The target is an ABM domain-containing protein from a Gammaproteobacteria bacterium.

Target sequence: MIIVNAKLETNSSNISKIKSEVELIEKETLLEEGCQDYAFSVELNNPNVIRITEKWDNQKALEAHFTTPHMIRFQSVLSDNPVDKITAFFYEAKEVSPQGLDMEAFE

Starting binder sequence: NLSLLSSRLAIMPVVKIKDKKGNDYQVNILIYKSSEDTLSVNWVLALKEGRDFEPVAHDTIKLRIDEVDSVEEIVERVLRKARREIQ

The predicted pose of the binder on its target:
């Protein structure tokens, strides 16, 4: 499973255009084969900072995502409306259950 | 410059190119550090049709950080591959 944590450090000039694309890209991305989760959020304390949380079955699913028309369009929007910084962290991960944690350790 | 990629910055170049008939294409590139010494370079070539894009070709390239000097070199390698798909 691949986890993506991305951050778009936007500005007041561009955030409205970026936000206007979010509904389409979320909807279309959630329909992709191998997409388990995909969501945009804004930081409550930093309203120009957009965070994107993603969950993919594997690397092939994530790579296919970048070839989709909705992702190509989103990258075009970012190119035409430059943000201050884009950072992304990619993790190969396994989902764990709370039952796998020692509950006595929390007491 | 490549040391900047080691800071886990995602770099997303977009390059606009034309074929010999004047059709508009877009090459979207994503460059990110996939491991301590490896960059992943994802690219897609798309035909631009108004506001829509039709994907034509794509690939993912793994590069060692010490094998490339700059983002511009990575972009140039991608563009050579992408132009072959429209000639």
């Amino acid at each position: 499973m691949i986890i993506v944590n991305a951050k778009l450090e936007t500005n007041s000039s561009n955030i409205s255009k970026i936000k206007s694309e979010v509904e389409l890209i979320e909807k279309e991305t959630l329909l992709e084969e191998g997409c388990q989760d995909y969501a945009f959020s804004v930081e409550l304390n930093n309203p120009n900072v957009i965070r994107i949380t993603e969950k993919w079955d594997n690397q092939k699913a994530l790579e296919a995502h970048f070839t989709t028309p909705h992702m190509i369009r989103f990258q075009s929007v970012l190119s035409d409306n430059p943000v201050d910084k884009i950072t992304a962290f990619f993790y190969e991960a396994k989902e764990v259950s709370p039952q796998g944690l020692d509950m006595e350790a929390f007491e | 410059n490549l040391s900047l990629l080691s800071s886990r910055l995602a770099i997303m170049p977009v390059v606009k190119i034309k074929d010999k008939k004047g059709n508009d294409y877009q090459v979207n590139i994503l460059i990110y550090k996939s491991s301590e010494d490896t960059l992943s370079v994802n690219w897609v070539l798309a035909l631009k049709e108004g506001r829509d894009f039709e994907p034509v070709a794509h690939d993912t390239i793994k590069l060692r950080i010490d094998e490339v000097d700059s983002v511009e070199e990575i972009v140039e390698r991608v563009l050579r591959k992408a132009r072959r798909e429209i000639q």

Every structure and outcome here comes from computational prediction, and no binding was measured.

## Step 1: Lys62

The first substitution is histidine in place of the binder's Lys62, a strand residue with no stable target contact. It is predicted to be neutral, and the starting design remains the parent, the best design so far. Histidine also finds no partner, which probably explains the indifference.

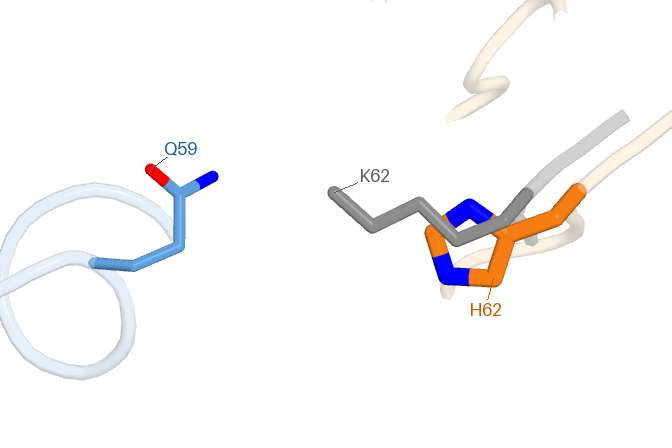
Histidine in place of binder Lys62 near target Gln59, with the old side chain gray, the new one orange and target residues blue. The close-ups each come from a single predicted structure, whose polar contacts are dashed; the discussion ignores those that don't recur across predictions.

## Step 2: Arg8

Glycine goes in place of Arg8, a binder loop residue resting against target Phe89. The design is predicted to bind better and becomes the parent. Gly8 forms a backbone-to-backbone hydrogen bond with target Ala88. Glycine's flexibility may let the loop reach this target strand.

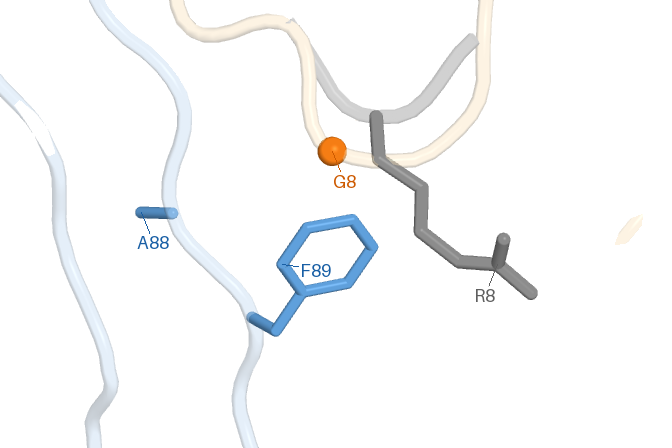
Glycine in place of binder Arg8, with target Ala88 and Phe89.

## Step 3: Leu30

Isoleucine is tried in place of binder Leu30, which contacts Phe66 on a target helix. The result is a predicted gain, and it is carried forward. Ile30 keeps that contact, while binder Met12 gains a backbone hydrogen bond to target Gln75. Beta-branched side chains suit strands, so isoleucine may seat this region better.

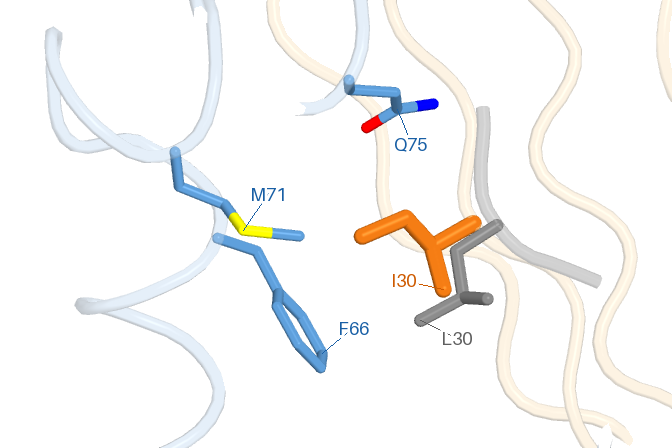
Isoleucine in place of binder Leu30, with target Phe66, Met71 and Gln75.

## Step 4: Met12 and Pro13

This step puts serine in place of binder Met12 and tyrosine in place of Pro13. Both original backbones hydrogen-bond to target Gln75, and Met12 also lies against Gln75 and Ile86. The pair is predicted to be deleterious and is dropped. Ser12 bonds to Gln75 but loses the packing, Tyr13 has no lasting contact, and the loop shifts along the target strand. Lost hydrophobic contact or lost proline rigidity could be responsible.

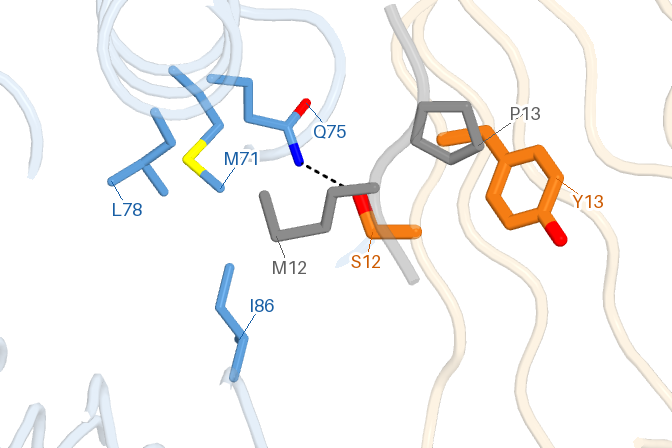
Serine and tyrosine in place of binder Met12 and Pro13, with target Met71, Gln75, Leu78 and Ile86.

## Step 5: Ile29

Leucine goes in place of binder Ile29, whose backbone hydrogen-bonds to target Gln75. No change in affinity is expected, so the parent stands. The bond persists, probably because it depends little on the side chain.

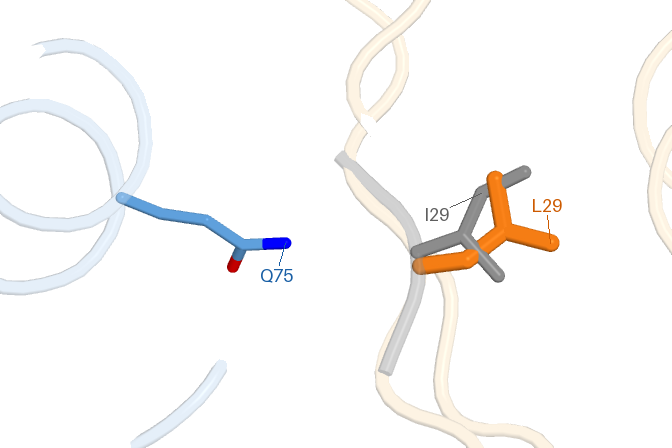
Leucine in place of binder Ile29, with target Gln75.

## Step 6: Arg51

Aspartate is tried in place of binder Arg51, which makes a backbone hydrogen bond to target Arg73 and sits near its like charge. The reversal is predicted to be neutral and is not kept. Asp51 retains the bond without forming a salt bridge, suggesting that charge matters little here. Elsewhere, binder Ser7 takes over Gly8's bond to target Ala88.

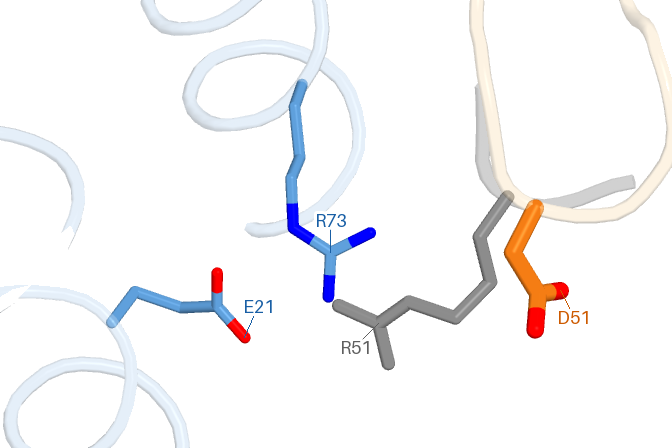
Aspartate in place of binder Arg51, with target Glu21 and Arg73.

## Step 7: Leu9 and Lys16

The binder receives arginine in place of Leu9, which touches target Lys85, and phenylalanine in place of Lys16, which forms a salt bridge with target Asp80. Together they are expected to reduce affinity, and the parent is retained. Arg9 stays against Lys85, Phe16 finds no partner, and binder Pro55 leaves target Pro69. The broken salt bridge and the adjacent positive charges are both plausible causes.

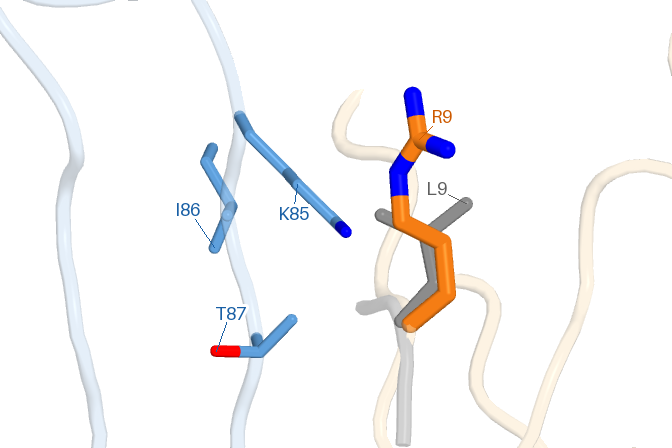
Arginine in place of binder Leu9, with target Lys85, Ile86 and Thr87.

## Step 8: Phe53 and Pro55

Aspartate in place of binder Phe53 comes with alanine in place of Pro55. Both original rings contact target Ile72, with Phe53 also reaching Arg73 and Pro55 reaching Pro69. This variant is predicted to bind worse and is set aside. The smaller replacements only graze the target. Uncovering hydrophobic Ile72 is a likely cost, though neither substitution is tested alone.

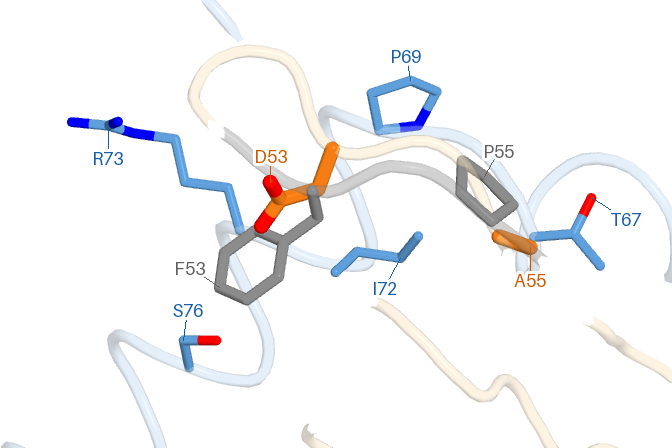
Aspartate and alanine in place of binder Phe53 and Pro55, with target Thr67, Pro69, Ile72, Arg73 and Ser76.

## Step 9: Pro13 and Lys33

Next come isoleucine in place of binder Pro13, whose backbone bonds to target Gln75, and glutamate in place of Lys33, which has no stable target contact. A predicted loss leaves the parent unchanged. Neither new residue engages the target, and the loop shifts as in step 4. Proline may hold the loop in shape, but both of its replacements come with a second substitution.

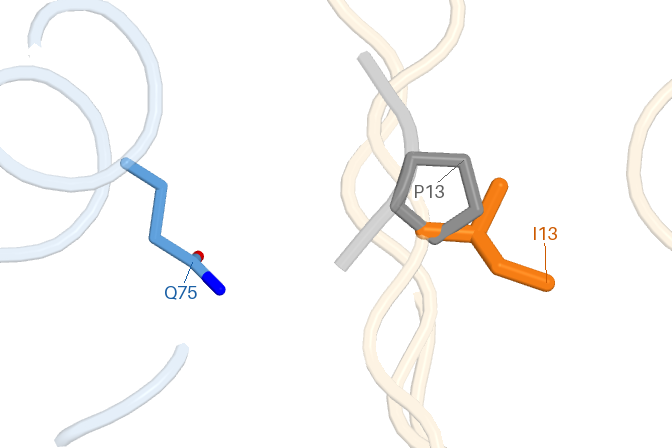
Isoleucine in place of binder Pro13, with target Gln75.

## Step 10: Arg51

Tyrosine goes in place of binder Arg51, which is backbone-bonded to the like-charged target Arg73. The predicted effect is neutral, and the parent stays. Tyr51 loses the bond and only brushes Arg73. Along with step 6, this suggests the position contributes little.

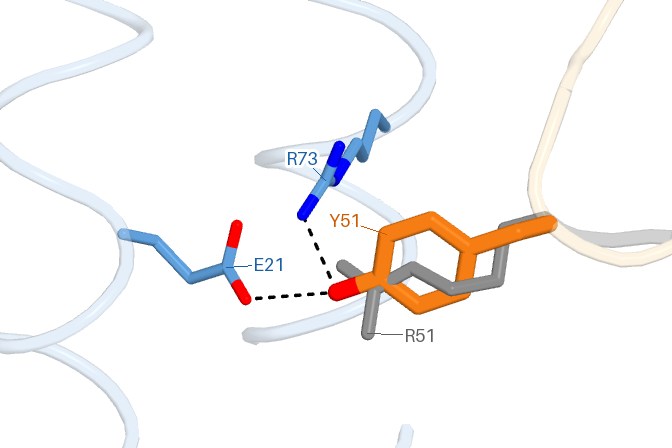
Tyrosine in place of binder Arg51, with target Glu21 and Arg73.

## Step 11: Ile29

Valine is tried in place of binder Ile29, the strand residue backbone-bonded to target Gln75. Predicted binding is about the same, so isoleucine is kept. The bond survives again, consistent with any of these aliphatic side chains being adequate.

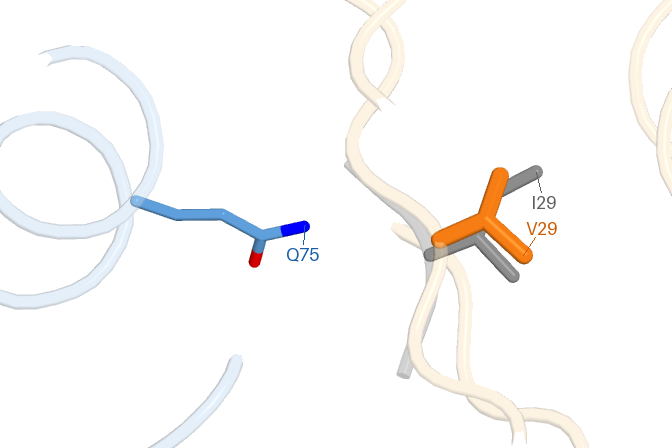
Valine in place of binder Ile29, with target Gln75.

## Step 12: Leu9

The substitution is lysine in place of binder Leu9, which rests against target Lys85. It is predicted to be deleterious and is discarded. Lys9 touches target Thr87 and lies near the charge of Lys85, while binder Ala10 and Met12 lose their hold on target Ile86. Repulsion may displace the loop, which would also fit the arginine in step 7.

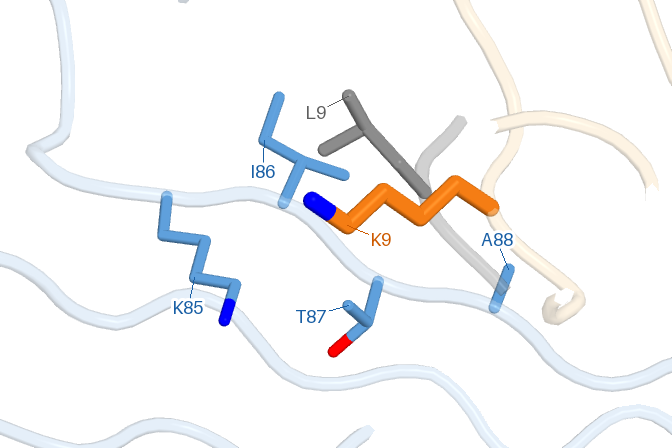
Lysine in place of binder Leu9, with target Lys85, Ile86, Thr87 and Ala88.

## Step 13: Ala10 and Ala46

The binder takes proline in place of Ala10, which hydrogen-bonds backbone to backbone with target Ile86, and glycine in place of Ala46, which touches target Ile72. The predicted loss is large, and neither is kept. Pro10 contacts target Ala88, but the loop's backbone bonds to Ile86 and Ala88 disappear, as does position 46's contact. Proline cannot donate a backbone hydrogen bond and glycine can weaken a strand, so both may contribute.

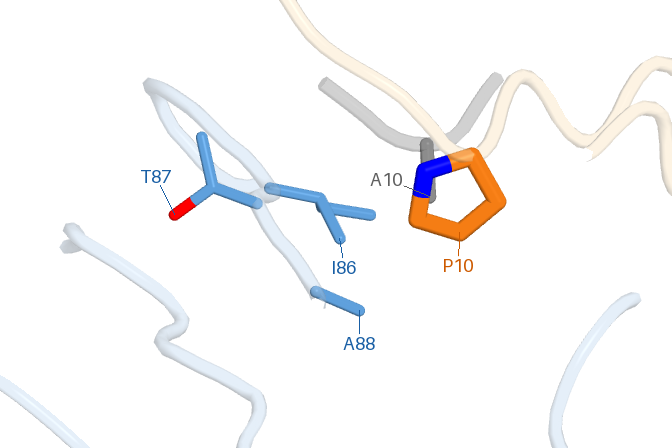
Proline in place of binder Ala10, with target Ile86, Thr87 and Ala88.

## Step 14: Ala10 and Asn28

Phenylalanine goes in place of both Ala10 and Asn28 of the binder. Ala10 is backbone-bonded to target Ile86, while Asn28 bonds to the backbone of target Ile72 and touches Gln75. The pair is expected to enhance affinity and gives the new parent.

Phe10 nestles among target Phe66, Ile86, Ala88 and Phe90, and Phe28 covers target Ile72, Gln75 and Ser76. Binder Lys62 also gains a salt bridge with target Glu63. Burying more nonpolar surface probably outweighs the lost hydrogen bonds, although the credit cannot be divided between the rings.

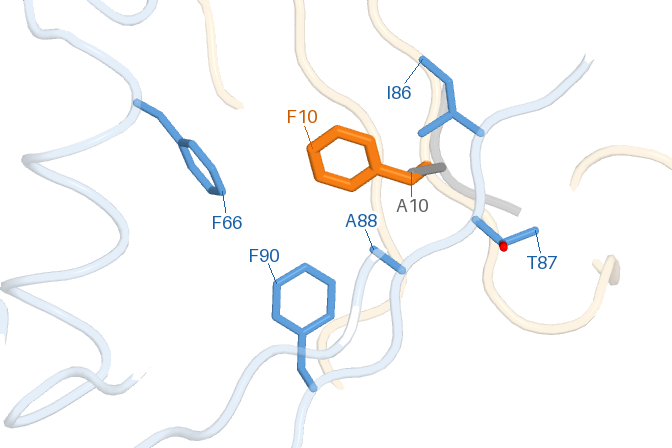
Phenylalanine in place of binder Ala10, with target Phe66, Ile86, Thr87, Ala88 and Phe90.

## Step 15: Met12

This step tries phenylalanine in place of binder Met12, which now contacts target Gln75 and Leu78 and bonds to Gln75 through its backbone. The design is predicted to bind far worse, so methionine stays. Phe12 reaches target Leu78 and Ile86, but binder residues 12 to 14 lose their Gln75 contacts and Phe10 leaves target Phe66. The rigid ring seems to dislodge the loop where flexible methionine fits.

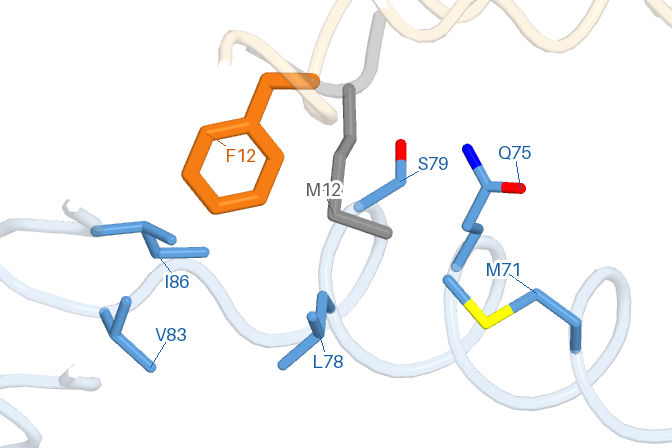
Phenylalanine in place of binder Met12, with target Met71, Gln75, Leu78, Ser79, Val83 and Ile86.

## Step 16: Tyr32

Glutamate is tried in place of binder Tyr32, which hydrogen-bonds to target Gln59 and lies against Phe66 and Phe90. Affinity is expected to fall, and the parent is retained. Glu32 keeps only the Phe90 contact, and binder Lys62 loses its salt bridge. A carboxylate is probably a poor match for this aromatic patch near target Glu63.

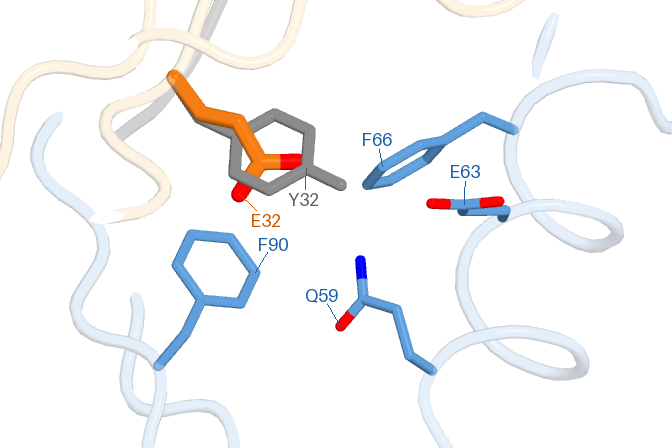
Glutamate in place of binder Tyr32, with target Gln59, Glu63, Phe66 and Phe90.

## Step 17: Gly8

Isoleucine goes in place of binder Gly8, whose backbone pairs with target Ala88. This is predicted to be deleterious and is not adopted. Ile8 makes no stable contact, and binder Phe10 loses target Phe66, though Leu9 reaches target Phe89. Like the original arginine, isoleucine may hinder the loop shape that glycine allows.

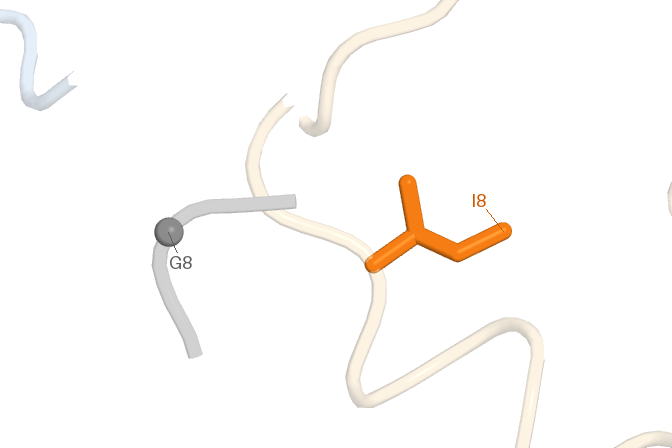
Isoleucine in place of binder Gly8, with the old binder overlaid on the new pose and no target residue close enough to draw.

## The resulting design

The best design comes from step 14 and carries Gly8, Phe10, Phe28 and Ile30. It is predicted to bind far better than the start, with a confidently modelled interface.

Final binder sequence: NLSLLSSGLFIMPVVKIKDKKGNDYQVFIIIYKSSEDTLSVNWVLALKEGRDFEPVAHDTIKLRIDEVDSVEEIVERVLRKARREIQ

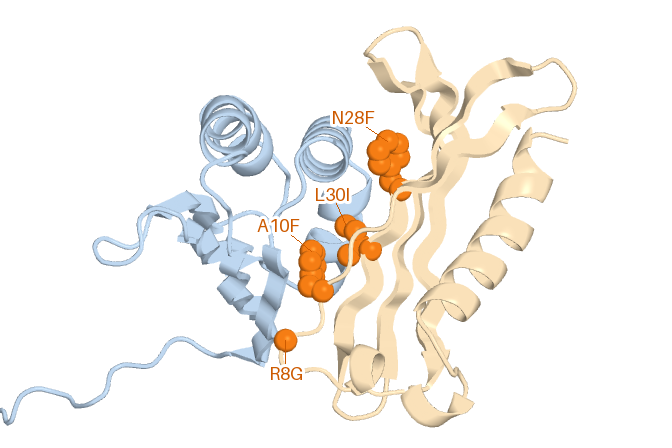
The final complex, with the target pale blue, the binder pale orange and side chains that differ from the start as orange spheres.

The predictions favor nonpolar cover for two target patches. Around target Phe66, Ile86, Ala88 and Phe90, the binder supplies Phe10, Ile30 and Tyr32, whose hydroxyl can also reach target Gln59. Around target Ile72 and Ser76, it supplies Phe28 and Phe53. The support for Phe10, Phe28 and Phe53 comes from paired substitutions.

They also favor a loop that can make backbone hydrogen bonds, with glycine at binder position 8 for target Ala88, and flexible Met12 beside Pro13 for target Gln75. Binder positions 29 and 51 tolerate the alternatives tried. The models argue against bulk at binder position 8, positive charge at 9, an aromatic ring at 12 and glutamate at 32. Less certainly, they disfavor proline at 10 and smaller side chains over target Ile72.